# Substitutions in a nanobody directed at a bacterial PIN domain protein

The surface covered by the nanobody was formed by two largely helical stretches of a bacterial PIN domain-containing protein, one near each end of its chain. It combined small and aliphatic side chains with charged ones of both signs. All structures and outcomes here came from computation and, however plausible, remain untested predictions.

Target sequence: MRVFLDANILFSAAKSDGAVRAMLQLLVDRGHDCRADAYVVAEARRNLTAKGPEALDVLNTLLADLQIAAATPAAEQSGDLDWLPEKDRPVLAAAIRLACEVLVTGDRTHFGPGYGQTFGGVTIHSPRSLVEQLLA

Starting nanobody (VHH, 112 residues): EVQLVESGGGLVQAGGSLRLSCVASGITIEYRAMAWYRQPPGNERDWVATILLDIAQYADSVKGRFTVSRDNAKNTLYLQMNSLEPEDTATYYCWDERSNIWGQGTLVTVSS

The two are predicted to dock like this:
């Protein structure tokens, strides 16, 4: 399964040995194709620099197990994106461009309306709903 | 070194209950995907249940009768087995997915 990781997933997995890191480790251990792009990586680095710089080395270790792509240029962003705030549109557009089957995100406020729905072949999951699918 | 030690198996009559335990050492099970499998006499090892965090999934044959749970303070995985049937007779194993380590197993015999 090809899975795109939102910045808050990268941040949470790097910041603590908790539920989000456990989910990411299960994805990698089962051989799933975990993807991110420069856009979400940059956001995760900014947030860690501000809120938990001690975890930046952990982030770098986690990124070694991922497929990292260049950010999607604004002119190439396509799909049904209007329901999202402008800052979140590049995330879903990247998941679509990279042909991911899943976008996993903890952002209930902005991505929550799309949980369980499919956009351009990409199904949006919370960390919990993705773990439920992985264990089934 | 990862070790898993099952206990709590035994002889029980149909309709009865047992609780199996799997004590882990060398790992902390809190954030591990862990599972119960069983091997009926003369048969292959069958999946029973998997747990990660507070999320569990069950084989159709045991759903509603068996419950997997964890005590993080004791580093112990449990399998509560209710409404036992003769077809539940097997050696039960716990498994840590990441290390691919199995316990030695505990025998459950369900008599009619």
């Amino acid at each position: 399964m090809r899975v795109f990781l939102d910045a808050n997933i990268l941040f949470s997995a790097a910041k603590s040995d908790g539920a989000v890191r456990a989910m990411l480790q299960l994805l990698v251990d089962r051989g799933h194709d975990c993807r991110a792009d420069a856009y979400v990586v940059a956001e995760a680095r900014r947030n860690l620099t501000a809120k938990g710089p001690e975890a930046l080395d952990v982030l770098n270790t986690l990124l070694a197990d991922l497929q990292i792509a260049a950010a999607t240029p604004a002119a190439e962003q396509s799909g049904d994106l209007d329901w999202l705030p402008e800052k979140d549109r590049p995330v879903l557009a990247a998941a679509i461009r990279l042909a991911c089957e899943v976008l996993v995100t903890g952002d209930r406020t902005h991505f929550g309306p799309g949980y369980g729905q499919t956009f351009g072949g990409v199904t949006i999951h919370s960390p919990r709903s993705l773990v439920e699918q992985l264990l089934a | 070194e990862v070790q898993l030690v099952e206990s709590g198996g035994g002889l029980v009559q149909a309709g009865g209950s047992l609780r199996l335990s799997c004590v882990a050492s060398g790992i902390t099970i809190e954030y591990r995907a862990m599972a119960w499998y069983r091997q009926p006499p003369g048969n292959e090892r069958d999946w029973v249940a998997t747990i990660l965090l507070d999320i569990a999934q069950y084989a159709d044959s045991v759903k509603g009768r068996f419950t997997v749970s964890r005590d993080n303070a004791k580093n112990t995985l449990y399998l509560q087995m209710n409404s036992l049937e003769p077809e539940d007779t097997a050696t039960y194993y716990c498994w840590d997915e990441r290390s691919n380590i199995w316990g030695q197993g505990t025998l459950v015999t369900v008599s009619s």

Residues were numbered sequentially along each chain, not by an antibody scheme. In the starting model, binder Tyr31 in CDR1 lay against target Gly18, Ala19 and Ala22. CDR2 covered the target's C-terminal stretch, where binder Asp54 formed a salt bridge with Arg128. In CDR3, Glu97 and Arg98 paired with target Arg30 and Asp29, respectively. Each mutant was compared with its parent, the best design up to that point.

## CDR2 and the CDR3 charge pairs

The L52I/R98F mutant ranked far worse than the starting design. Binder Leu52 had rested on target Val131 and Leu135, while Arg98 had hydrogen-bonded to Gln25 and paired with Asp29. Phenylalanine can do neither, and isoleucine branches closer to the backbone than leucine. The mutant could not be placed reliably on the target, so its contacts were unknown.

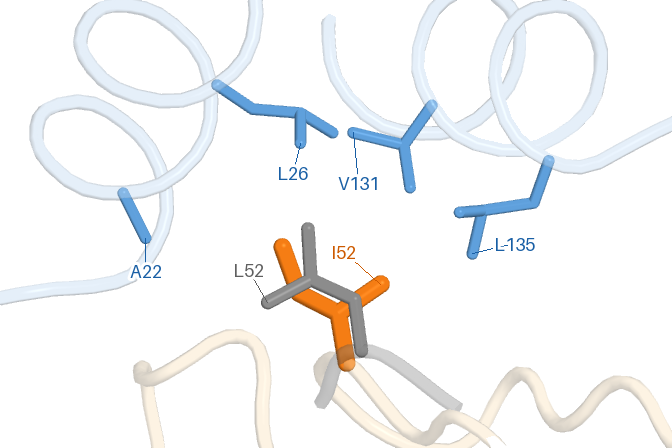
L52I near target Ala22, Leu26, Val131 and Leu135, with the old side chain gray, the new one orange and target residues blue. Dashes in these pictures mark polar contacts in a single prediction; only those that persist from model to model count as bonds in the text.

Q57L/R98N was also predicted to be very harmful. Binder Gln57 had lain against target Leu135 and Ala136, seemingly suitable neighbors for leucine, but no dependable binding geometry emerged. Removing the positive charge opposite target Asp29 was a possible cause shared with the previous mutant.

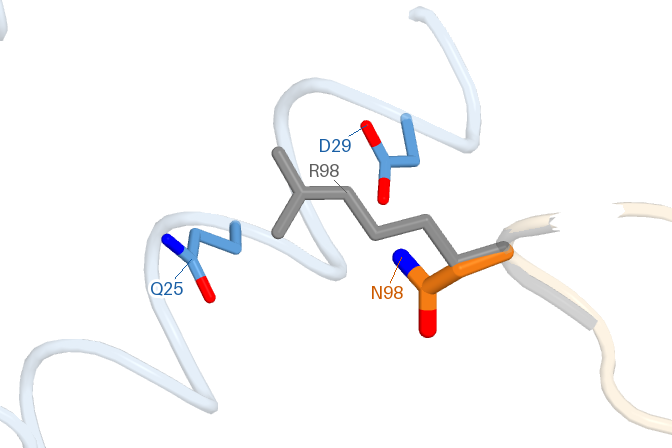
R98N laid onto the parent's pose, beside target Gln25 and Asp29.

## CDR1 and CDR2 across the two target segments

Y31K/L53I ranked better and became the parent. Where binder Tyr31 had packed on target Gly18, Ala19 and Ala22, Lys31 reached Asp17, forming a salt bridge and a hydrogen bond to its backbone. Ile53 retained leucine's contact with target Ala19 and added Ala22. Elsewhere, binder Trp47, Thr50 and Leu52 gained packing on target Ala136, Leu135 and Ala22, respectively, although Arg98 lost its hydrogen bond to Gln25. Both the new charge pair and the broader packing may have contributed.

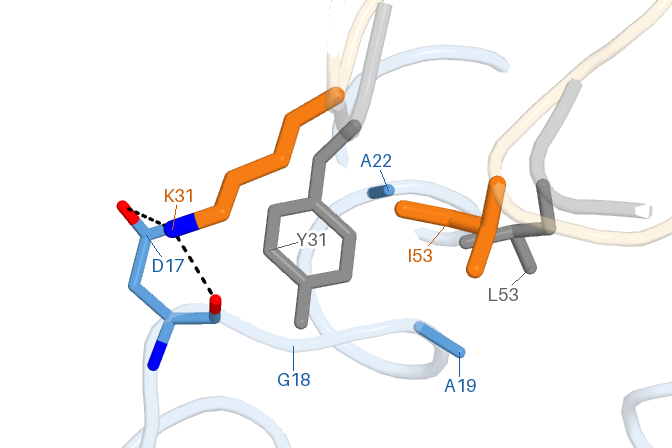
Y31K/L53I with target Asp17, Gly18, Ala19 and Ala22.

With D54Y/I55V, predicted affinity was much lower. Tyrosine removed the binder's negative charge opposite target Arg128. Valine shortened a side chain that had spanned target Arg128, Val131, Glu132 and Leu135. Either change could have undermined this patch, but the model offered no trustworthy arrangement to inspect.

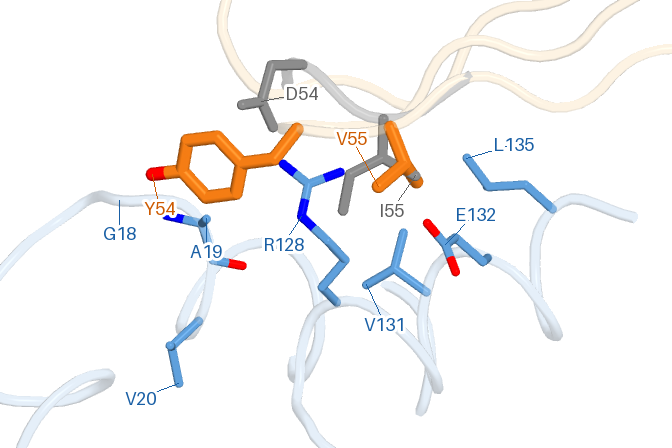
D54Y/I55V laid onto the parent's pose, near target Ala19, Arg128, Val131, Glu132 and Leu135.

## The Asp17 loop and other binder contacts

K31H/T50Y ranked far below the parent. Histidine is shorter than lysine and mostly neutral, making it an unlikely replacement in the salt bridge to target Asp17. Tyrosine added a large ring where binder Thr50 had met target Leu135. The complex was too uncertain to show whether lost charge or crowding mattered more.

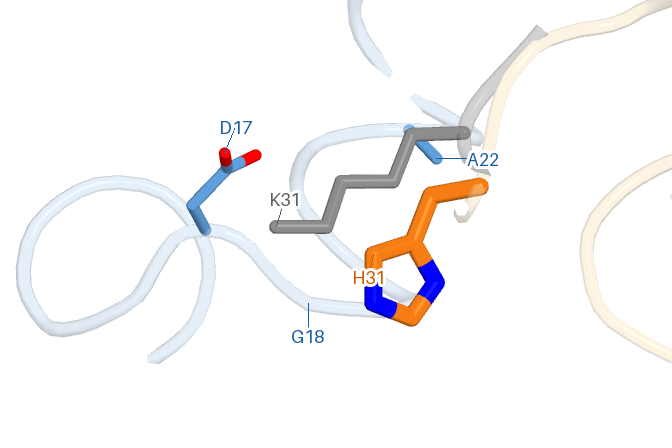
K31H beside target Asp17, Gly18 and Ala22.

K31H/E97Y was likewise predicted to be severely harmful, and its placement was unresolved. The substitutions removed the binder's charged partners for target Asp17 and Arg30. Because histidine was again accompanied by another change, its own cost remained unknown.

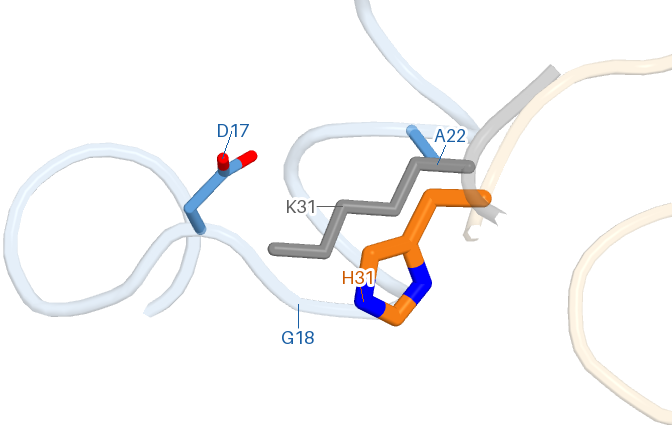
K31H laid onto the parent's pose, with target Asp17, Gly18 and Ala22.

Predicted affinity fell steeply for K31I/I55R, which also lacked a credible complex. Isoleucine could not reproduce the polar bonds between binder Lys31 and target Asp17. Arginine at binder position 55 might in principle have paired with target Glu132, but it also brought positive charge toward Arg128 and the nonpolar Val131 and Leu135.

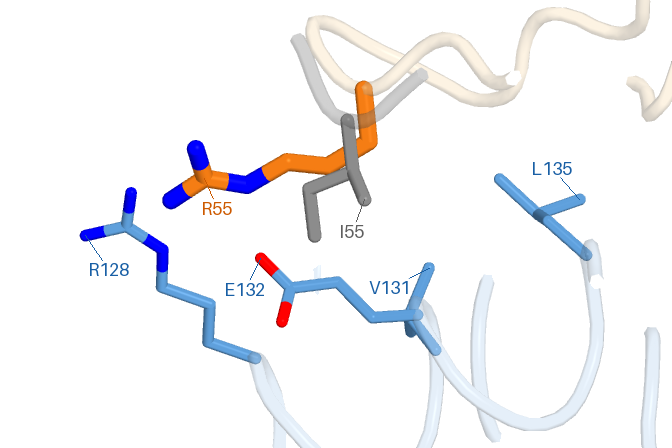
I55R among target Arg128, Val131, Glu132 and Leu135.

## The charged rim at Asp29, Arg30 and Arg128

The D54E/R98N mutant ranked far worse. Binder Glu54 preserved the salt bridge to target Arg128 despite its extra methylene. Asn98 hydrogen-bonded to target Asp29, but arginine's salt bridge there and its packing on Gln25 were gone. A neutral hydrogen bond may have been an inadequate replacement, consistent with the earlier mutants at position 98, though a cost from the longer Glu54 could not be excluded.

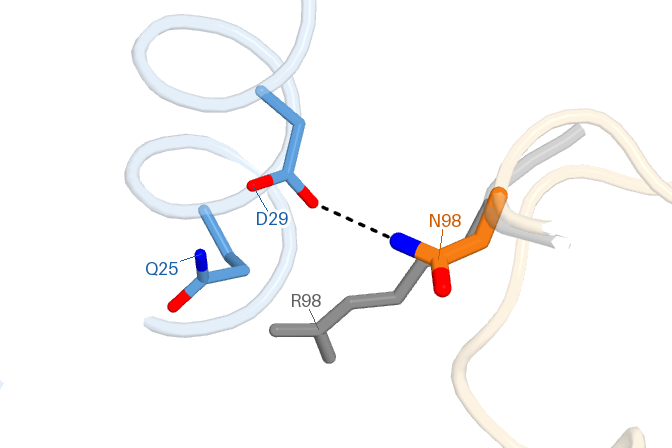
R98N opposite target Gln25 and Asp29.

Q57R/E97L proved strongly harmful in the prediction. Binder Arg57 did what Gln57 had done in the parent, hydrogen-bonding to the backbone of target Glu132 and packing on Glu132, Leu135 and Ala136. Leu97 exchanged the salt bridge with target Arg30 for packing against Leu26 and Arg30. That exchange was the clearest difference, suggesting that nonpolar contact did not make up for the missing acid.

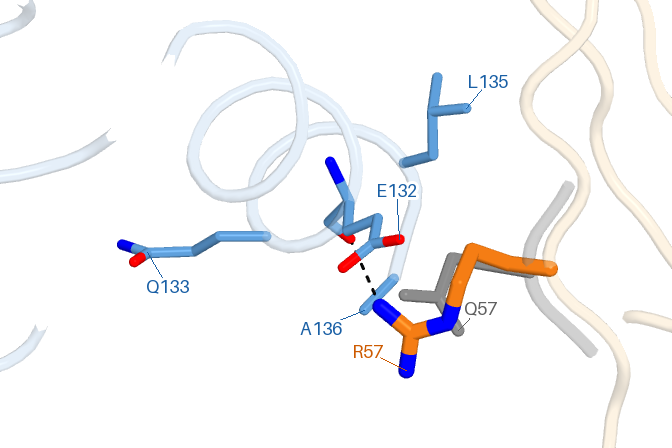
Q57R alongside target Glu132, Gln133, Leu135 and Ala136.

## The C-terminal helix

T50Y/I55Y gave a much lower predicted affinity. Binder Thr50 and Ile55 had both touched target Leu135, and two aromatic rings may have been too bulky for that surface. Crowding remained a conjecture, since the mutant had no well-defined position on the target.

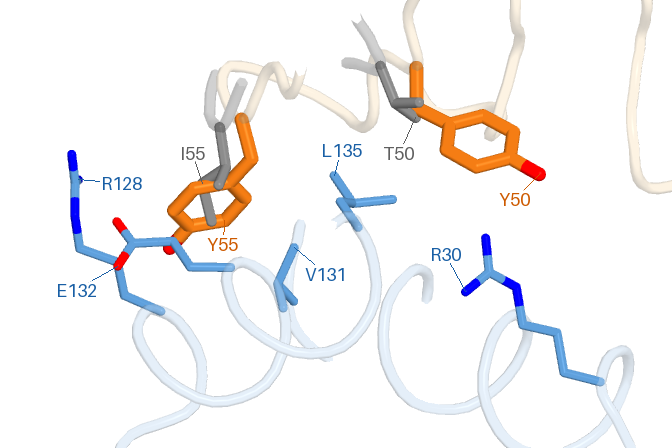
T50Y/I55Y near target Arg30, Arg128, Val131, Glu132 and Leu135.

Although chemically conservative, I51M/I55L ranked far worse. Binder Ile51 had only grazed target Leu135, and methionine made no persistent target contact. Leu55 still met target Arg128 and Val131 but no longer reached Glu132 or Leu135, and binder Leu52 lost contact with Ala22. Since leucine and isoleucine are isomers, the reduced coverage suggested that shape mattered at position 55 as well as hydrophobicity.

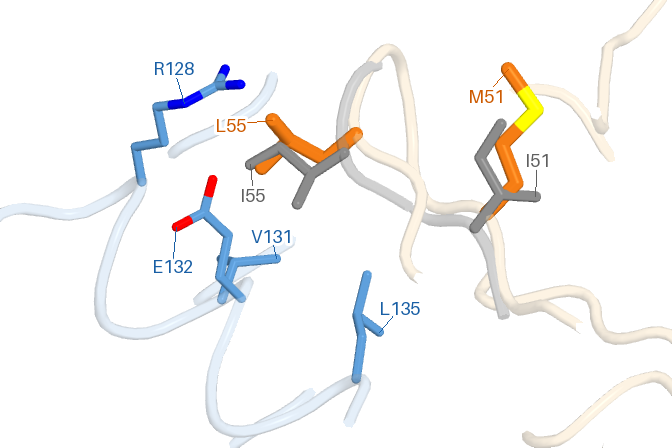
I51M/I55L with target Arg128, Val131, Glu132 and Leu135.

## The surface from Gly18 to Leu26

A33P/I53M was predicted to be helpful, and this mutant became the parent, retaining Lys31. Binder Ala33 had scarcely reached target Leu26, whereas the proline ring packed against it. Met53 kept isoleucine's contacts with target Ala19 and Ala22 and extended to Gly18. Binder Arg98 lost its packing on Gln25. A long, flexible methionine plausibly suited this patch of small residues, and proline may have stiffened CDR1, but their contributions were not separated.

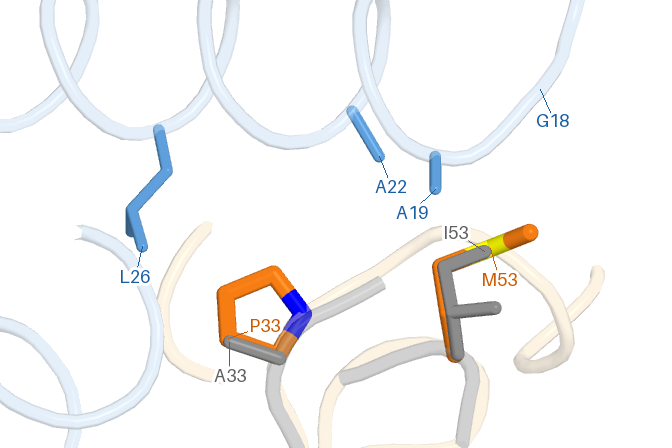
A33P/I53M against target Gly18, Ala19, Ala22 and Leu26.

K31F/P33A ranked far worse than this new parent. Binder Phe31 lay on target Gly18 and Ala19, much as the original tyrosine had, giving up the bonds to Asp17. Ala33 was again only marginally in contact with target Leu26. Binder Leu52 shifted from Ala22 and Leu26 toward Val131, and Trp47 left Ala136, while Arg98 regained Gln25. The renewed packing apparently did not offset the losses.

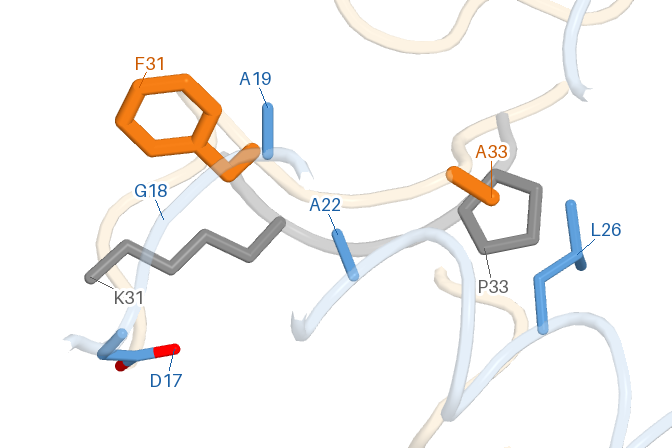
K31F/P33A with target Asp17, Gly18, Ala19, Ala22 and Leu26.

## CDR2 and its neighboring contacts

For I51V/I55F, predicted affinity was lower. Binder Val51, like isoleucine, only brushed target Leu135. Phe55 retained target Arg128 and Val131 and reached Ala19, but gave up Glu132 and Leu135. The salt bridge from binder Asp54 to target Arg128 also disappeared, as did the hydrogen bond from Gln57 to the Glu132 backbone. The ring may therefore have disturbed its neighbors' fit.

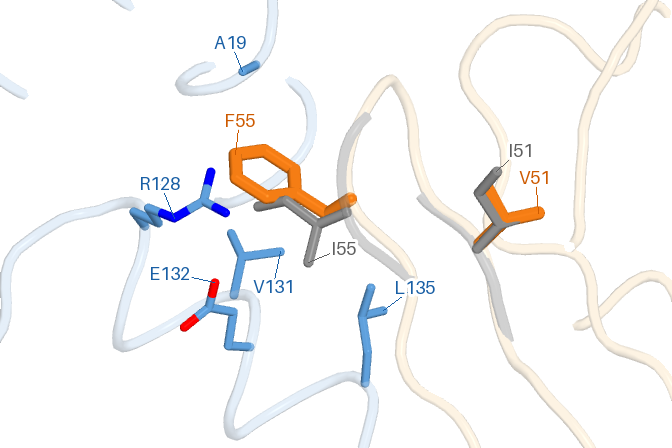
I51V/I55F near target Ala19, Arg128, Val131, Glu132 and Leu135.

The T50K/I51P mutant ranked far below the parent and yielded no convincing complex. Both original binder residues had made only slight contact with target Leu135, so lost contacts did little to explain the result. Proline could have distorted the strand leading into CDR2, and lysine could have introduced an unpaired charge.

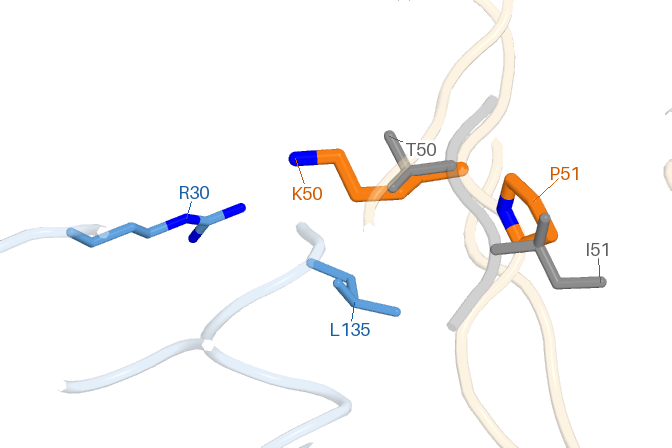
T50K/I51P laid onto the parent's pose, near target Arg30 and Leu135.

M53I/E97D was predicted to be very harmful. Binder Ile53 kept target Ala19 and Ala22 but lost Gly18, and Asp97 still formed a salt bridge with Arg30. These modest contact changes did not account for the size of the drop. Isoleucine had been accommodated in an earlier parent, so the shorter acid may have paired less favorably, but it was not tested alone.

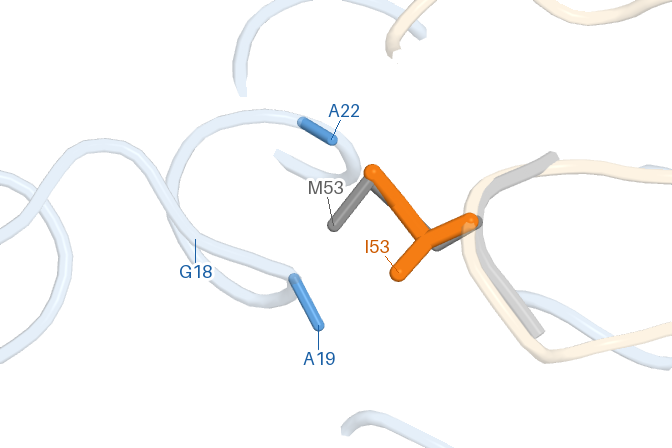
M53I beside target Gly18, Ala19 and Ala22.

L52K/D54Y ranked far worse, with no reliable placement on the target. Binder Leu52 had packed on target Ala22, Leu26 and Leu135, a nonpolar setting that would probably disfavor a charged lysine. Tyrosine simultaneously removed the acidic partner of target Arg128.

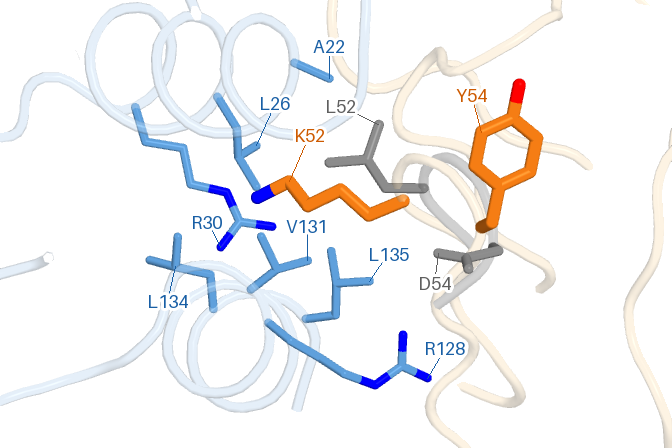
L52K/D54Y laid onto the parent's pose, near target Ala22, Leu26, Arg128, Val131 and Leu135.

## The resulting interface

The best design was the A33P/I53M mutant, which differed from the start by Y31K/A33P/L53M. It ranked far better than the starting nanobody, and its interface was modelled with confidence.

Final sequence: EVQLVESGGGLVQAGGSLRLSCVASGITIEKRPMAWYRQPPGNERDWVATILMDIAQYADSVKGRFTVSRDNAKNTLYLQMNSLEPEDTATYYCWDERSNIWGQGTLVTVSS

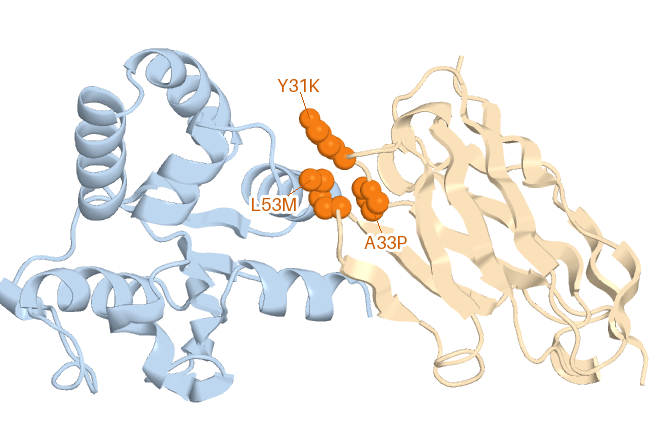
The whole final complex, with the target pale blue, the binder pale orange and side chains that differ from the start as orange spheres.

The predictions favored a nonpolar center fitted closely to the target. Binder Leu52 joined the two target segments through Ala22, Leu26 and Leu135, while Ile55 covered the helix from Arg128 to Leu135. Flexible Met53 lay over target Gly18, Ala19 and Ala22, and compact Pro33 met Leu26. At the target's C-terminus, framework Trp47 touched Ala136 and Gln57 bonded to the Glu132 backbone.

Around this center, the predictions favored complementary charges: binder Lys31 for target Asp17, Asp54 for Arg128, Glu97 for Arg30 and Arg98 for Asp29. They argued against neutralizing these positions, replacing Ile55 even with a close relative, adding bulk at position 50, or putting proline at 51 or charge at 52. Even mutants that swapped one acid for another ranked far worse. Because every mutant carried two substitutions, these preferences were inferred from paired changes rather than established for any single residue.